Designing a minibinder against an ABM domain-containing protein from Basidiomycota

Target sequence: MVYTIIVHLKAKDLDSAEKIAWKLVDAATVYRKDKEQLGWLVHRDPKDPLKFAIVERFVNEASQKYHLENPYWLTFDPYVIPLLDGPMDLTRWEELPVPEPNQDSFEAGQKAQ

Starting binder: QEDFENISEEELMRIHKKAIESGEDNEFSTLLYYIIAVREGNKDAADEAREAYRSLRKKLGLQ

Folding the sequences together gives this model.
């Protein structure tokens, strides 16, 4: 079952927020290559420019070990953490399985157009 | 009397793994936040770091 970690971050100020935004994008290009990583997705709150969220999707709970073994955190955490207004907040989830659409019905509808 | 200012990267990873296994992710996040603040020269964060470290070790059974 896909295992998800959701991380919330809040920057100290707008200058810090721009640095965090840049660093989050850089981190995504690195962490998305981790073994059994299904997505390392970075987000900014559309109503609060200081707030960010990361969605980390793994093949399963054990798959996180490959992410933890990546030494990139030695670059990421010391850069980002001084820019934050408090600790990162982390929660852990199992992704609920959503069935694929009915492919026969979908294909029939497309052909009728 | 733990010297959190000199905790090695290996020891931090070990504590992090135990925190994950125990569901104490946010306690570890708090600890790391304050450790880095102390290392960046924020002397006022030292009491917070010590408290976070002691609290986490207690929750992990590492006393």

All structures and outcomes here are computed, not measured: each effect comes from comparing how a structure prediction model rates two interfaces.

1. What happens when E9I, in the binder's first helix, is paired with N26K, in its second? The variant comes out far behind in the prediction. Glu9 lay against the target's Leu74, and Asn26 hydrogen-bonded to the target's Leu90 backbone. No reliable binding position emerges for the variant, and either change could be responsible.

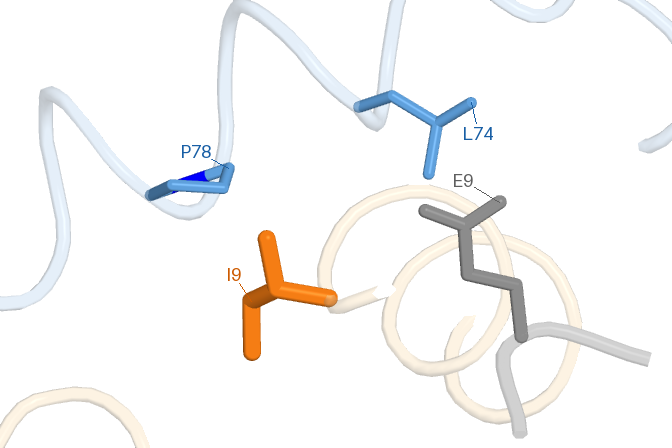
E9I, overlaid on the earlier pose near target Leu74 and Pro78, with the old side chain gray, the new one orange and target residues blue. Here and below, any dashes link polar atoms that lie close in one sampled model; the description keeps to bonds found in a majority of the models.

2. How does N26H fare alone? It is far inferior by the score, and the model cannot place it with confidence. Histidine can form hydrogen bonds, but its ring probably cannot reproduce the fit of asparagine's small amide against the target's Leu90 backbone.

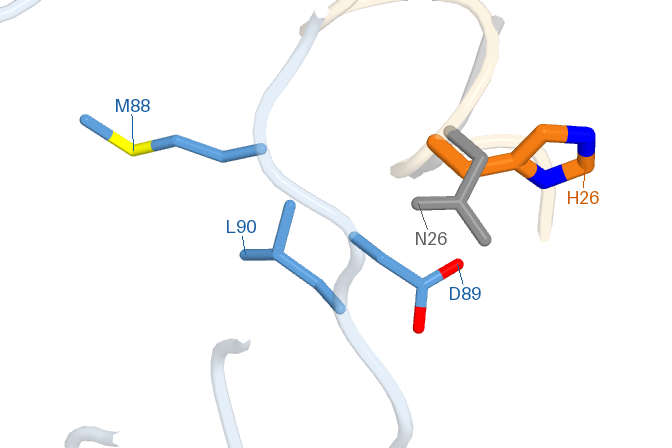
N26H, overlaid on the earlier pose beside target Met88, Asp89 and Leu90.

3. What about N26Y with T30W, a helical turn away? The modelled interaction gets much weaker, again without a dependable pose. Tyrosine removes the amide that bonded to the target's Leu90, while tryptophan replaces a small residue resting on the target's Pro87. Crowding is plausible, though the two effects cannot be separated.

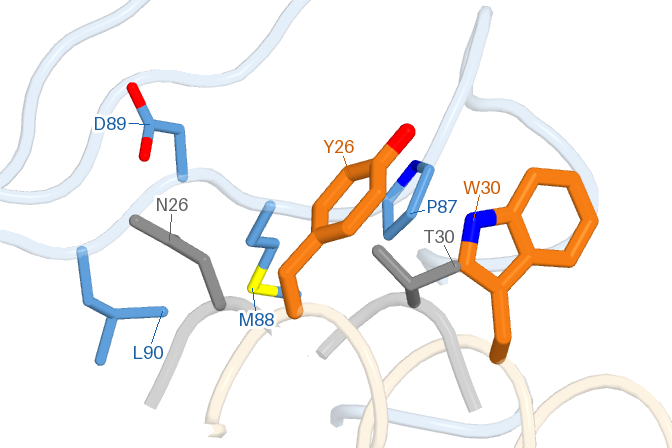
N26Y and T30W with target Pro87, Met88, Asp89 and Leu90.

4. What do S29N and A37K do in the second helix? Together they outperform the starting design in silico, giving a new running best. Asn29 keeps serine's hydrogen bond to the target's Met88 backbone. Lys37, unlike alanine, bonds to the target's Pro82 backbone, although it nears the like-charged target Lys12. The binder's Asp25 and Asn26 gain contacts with target Leu90 and Asp89, respectively, while its Tyr33 loses a bond to the target's Leu84 backbone.

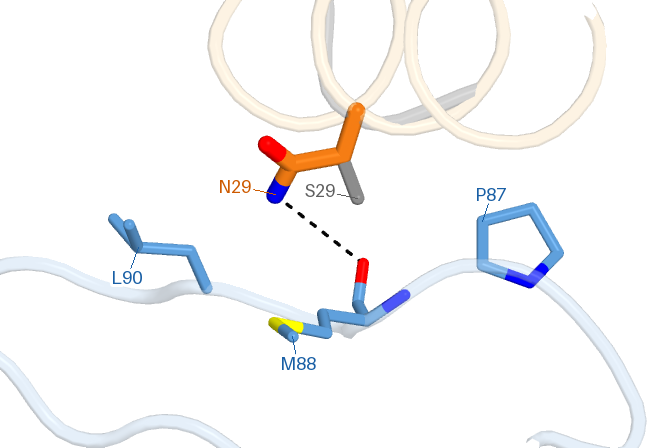
S29N beside target Pro87, Met88 and Leu90.

5. Does L32I, in the same helix, make a difference? The score is about level, so the running best stays. Leucine touched the target's Asp77 and Ile81, whereas isoleucine touches only Ile81. Keeping that hydrophobic contact may be enough.

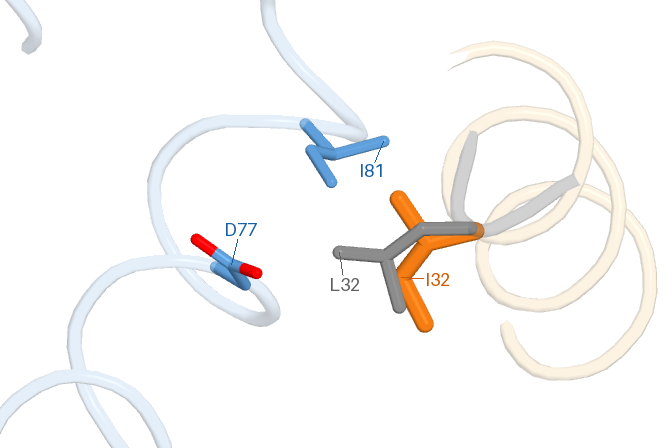
L32I with target Asp77 and Ile81.

6. How does the binder respond to D25N and L32R? It underperforms badly in silico. Neutral Asn25 still touches the target's Leu90, but has only a hydrogen bond to target Arg92 where aspartate made a salt bridge. Arg32 loses target Asp77 and brings a charge against the nonpolar target Ile81. Either could be costly, and a new contact between the binder's Asn26 and Leu90 does not compensate.

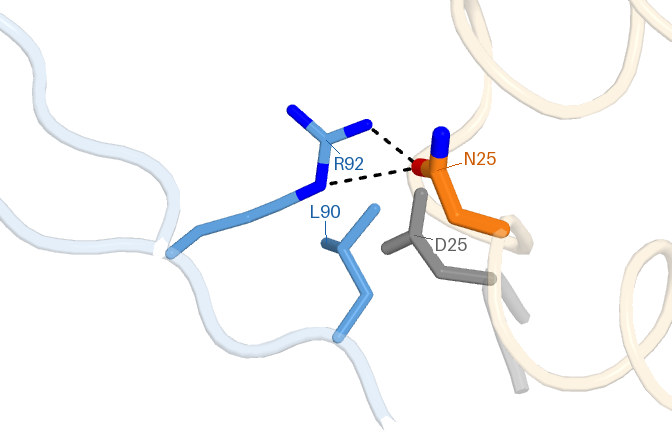
D25N with target Leu90 and Arg92.

7. What follows from K37A, which restores the original alanine? The prediction hardly moves, and Lys37 is retained. Alanine gives up both the bond to target Pro82 and the proximity to target Lys12, while the binder's Tyr33 regains its bond to target Leu84. This variant differs from the start only by S29N, so that change appears to account for the gain in trial 4.

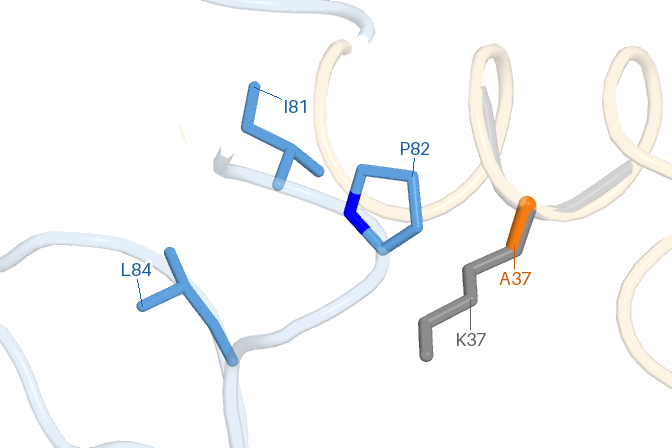
K37A near target Ile81, Pro82 and Leu84.

8. What is the effect of Y33L with I36L, both in the second helix? The pair is greatly inferior by the score and yields no trustworthy pose. Tyr33 covered the target's Ile81, Leu84, Gly86 and Pro87 and bonded to the Gly86 backbone, while Ile36 lay against target Asp77, Ile81 and Pro82. Leucine lacks tyrosine's ring and hydroxyl, a likely cost, but the altered shape at position 36 may also matter.

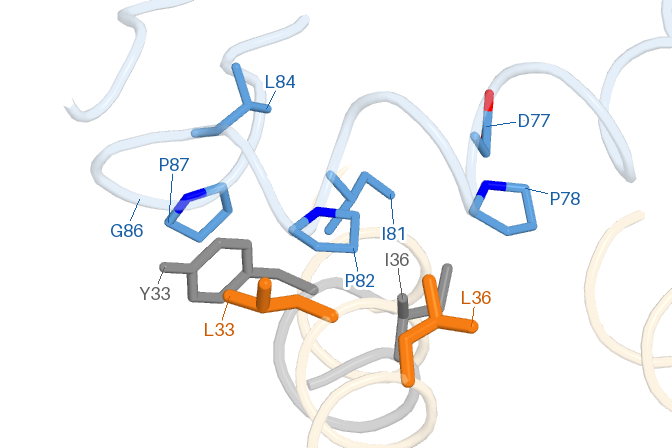
Y33L and I36L with target Asp77, Pro78, Ile81, Pro82, Leu84, Gly86 and Pro87.

9. Where do E9R and T30P leave the design? They put it behind in the prediction. Position 9 reverses its charge and shifts from the target's Leu74 to Trp73. Pro30 still rests on target Pro87, and the binder's Asn26 and Tyr33 even gain contacts. Proline may strain the helix, but the contacts do not single out a cause.

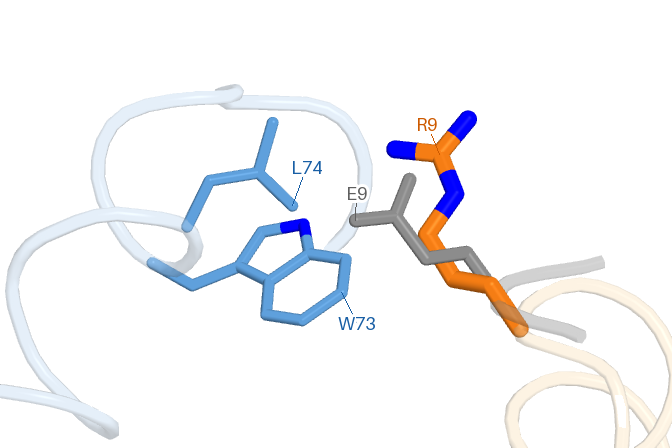
E9R with target Trp73 and Leu74.

10. What comes of I20V, in the first helix, with E40F, in the second? The modelled interaction is essentially unchanged, and neither is kept. Ile20 sat against the target's Leu68, but the shorter valine only grazes target Gln64, Leu68 and Arg92. Phe40 extends glutamate's contact with target Pro82 to Pro78 as well. A loss and a gain may cancel, or both may be minor.

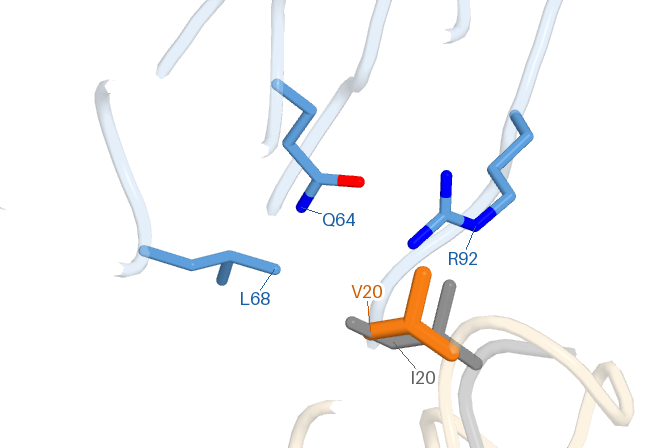
I20V with target Gln64, Leu68 and Arg92.

11. How does K37P perform? It roughly ties with the running best and is set aside. Proline makes no lasting target contact, so the bond to target Pro82 and the approach to target Lys12 both disappear, while nearby contacts rearrange. As with alanine, this suggests that position 37 contributes little.

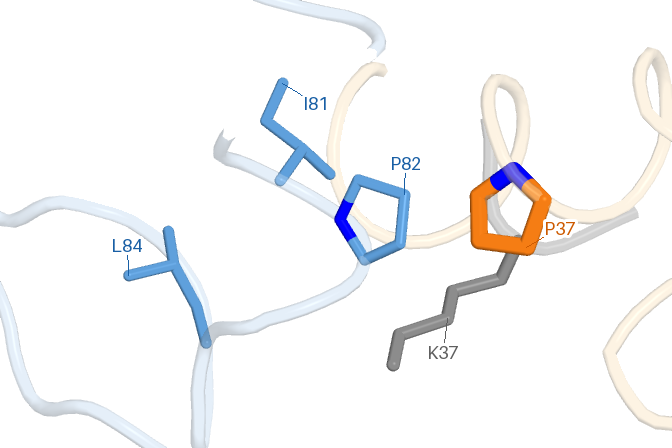
K37P near target Ile81, Pro82 and Leu84.

12. What does the charge reversal E40K do? The modelled interaction gets stronger, and this becomes the running best. Lysine lies across the target's Pro78 and Pro82, where glutamate reached only Pro82. The binder's Tyr33 recovers its bond to target Leu84, and its Lys37 loses both target contacts. Phenylalanine reached the same prolines without a net gain in trial 10, so positive charge near target Asp77 may help, although no salt bridge appears.

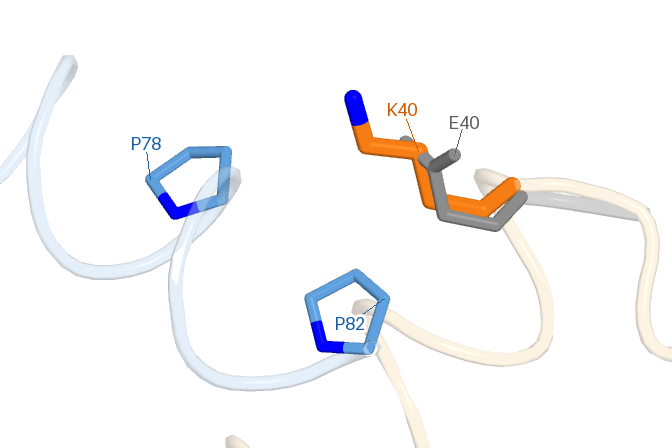
E40K with target Pro78 and Pro82.

13. How does L32I behave now that Lys40 is present? It again scores about even, and Leu32 stays. Isoleucine holds on to the target's Ile81 and lets go of Asp77, as before. Meanwhile, the binder's Met13 gains target Leu68 and its Ile36 loses Asp77. Either hydrophobic shape seems to suit position 32.

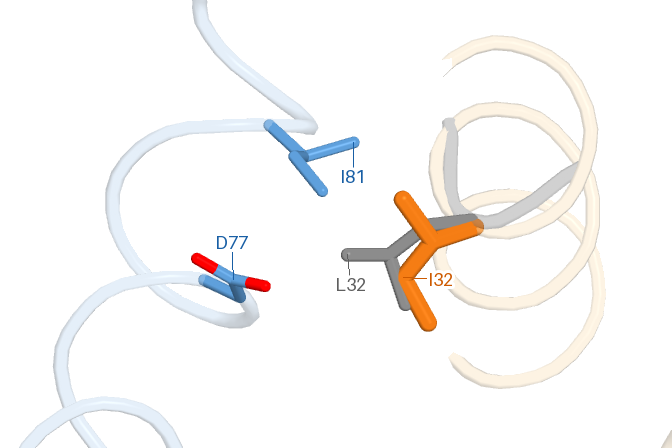
L32I beside target Asp77 and Ile81.

14. What results from N26I together with N29G? The design falls far behind in the prediction. Ile26 touches the target's Arg92 but cannot make asparagine's hydrogen bonds to target Asp89 and the Leu90 backbone. Gly29 loses the bond to target Met88 and may loosen the helix. The binder's Asp25, Thr30 and Leu32 also shed contacts, suggesting that the two asparagines help seat this stretch.

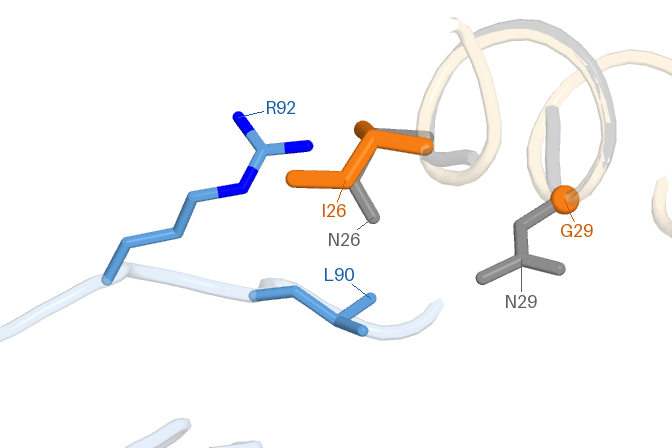
N26I and N29G near target Leu90 and Arg92, with the old binder overlaid on the new pose.

15. What do E9D and H16R bring to the first helix? The variant is superior by the score and takes over as the running best. Asp9 touches the target's Trp73 as well as Leu74. His16 only brushed target Leu68, whereas the longer, positive Arg16 forms a salt bridge with target Asp77. The binder's Met13 gains Leu68, and its Ile36 loses Asp77. The salt bridge is an appealing explanation, but neither change is tested alone.

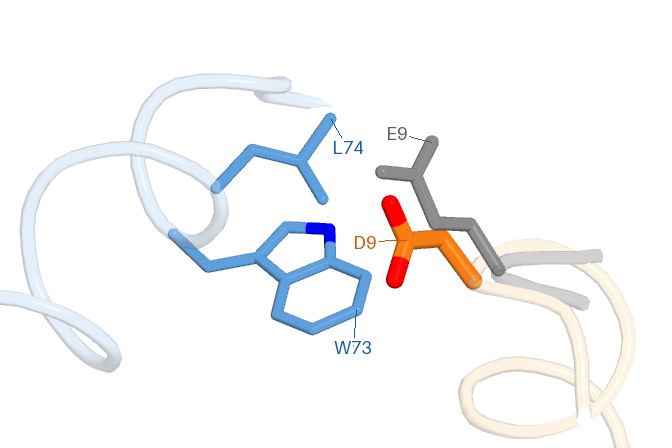
E9D with target Trp73 and Leu74.

16. How does N29Y compare? It underperforms by a wide margin in silico and is dropped. Tyrosine leans on the target's Leu90 instead of bonding to the Met88 backbone, and contacts shift along the binder's first helix. Serine and asparagine both make that bond, so the ring is probably too large to sit the same way.

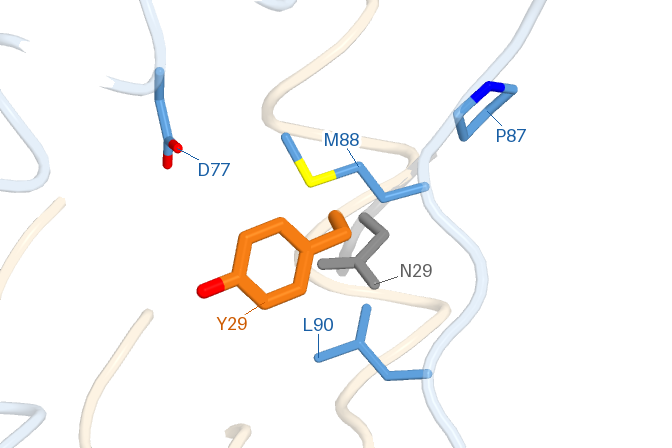
N29Y with target Asp77, Pro87, Met88 and Leu90.

The best design overall comes from trial 15 and carries E9D, H16R, S29N, A37K and E40K. It comes out far ahead of the start in the prediction, with a confidently modelled interface.

Final binder: QEDFENISDEELMRIRKKAIESGEDNEFNTLLYYIIKVRKGNKDAADEAREAYRSLRKKLGLQ

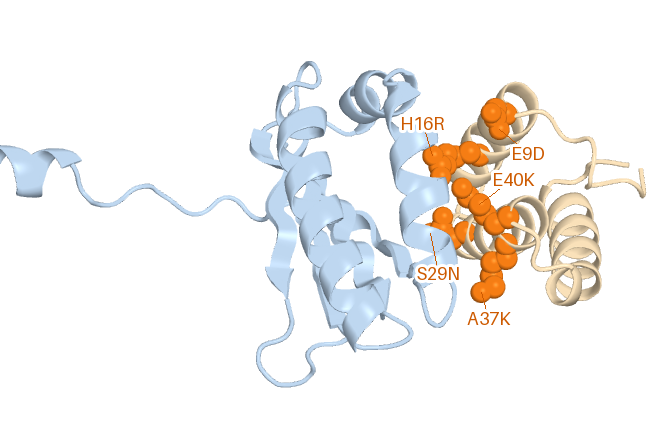
The final complex, with the target pale blue, the binder pale orange and side chains that differ from the start as orange spheres.

For this target, the predictions favor compact hydrogen-bonding side chains facing its backbone at Met88 and Leu90: asparagine at binder positions 26 and 29. Beside them, the binder's Asp25 pairs with target Arg92, and its Thr30 rests on target Pro87. The target's Ile81 and the adjoining loop are covered by the binder's Tyr33 and Ile36, with leucine or isoleucine at 32.

The predictions also favor lysine at binder position 40, over the target's Pro78 and Pro82, and the combination of Asp9 with Arg16, which pairs with target Asp77. The binder's hydrophobic Met13 and Ile20 meet the target's Leu68, while position 37 is tolerant.

The clearest changes to avoid are histidine at binder position 26 and tyrosine at 29, and every variant lacking Asn26 scores far worse. Neutralizing Asp25, charging position 32, putting tryptophan or proline at 30, and replacing Tyr33 or Ile36 all look risky too, though that evidence comes only from paired changes.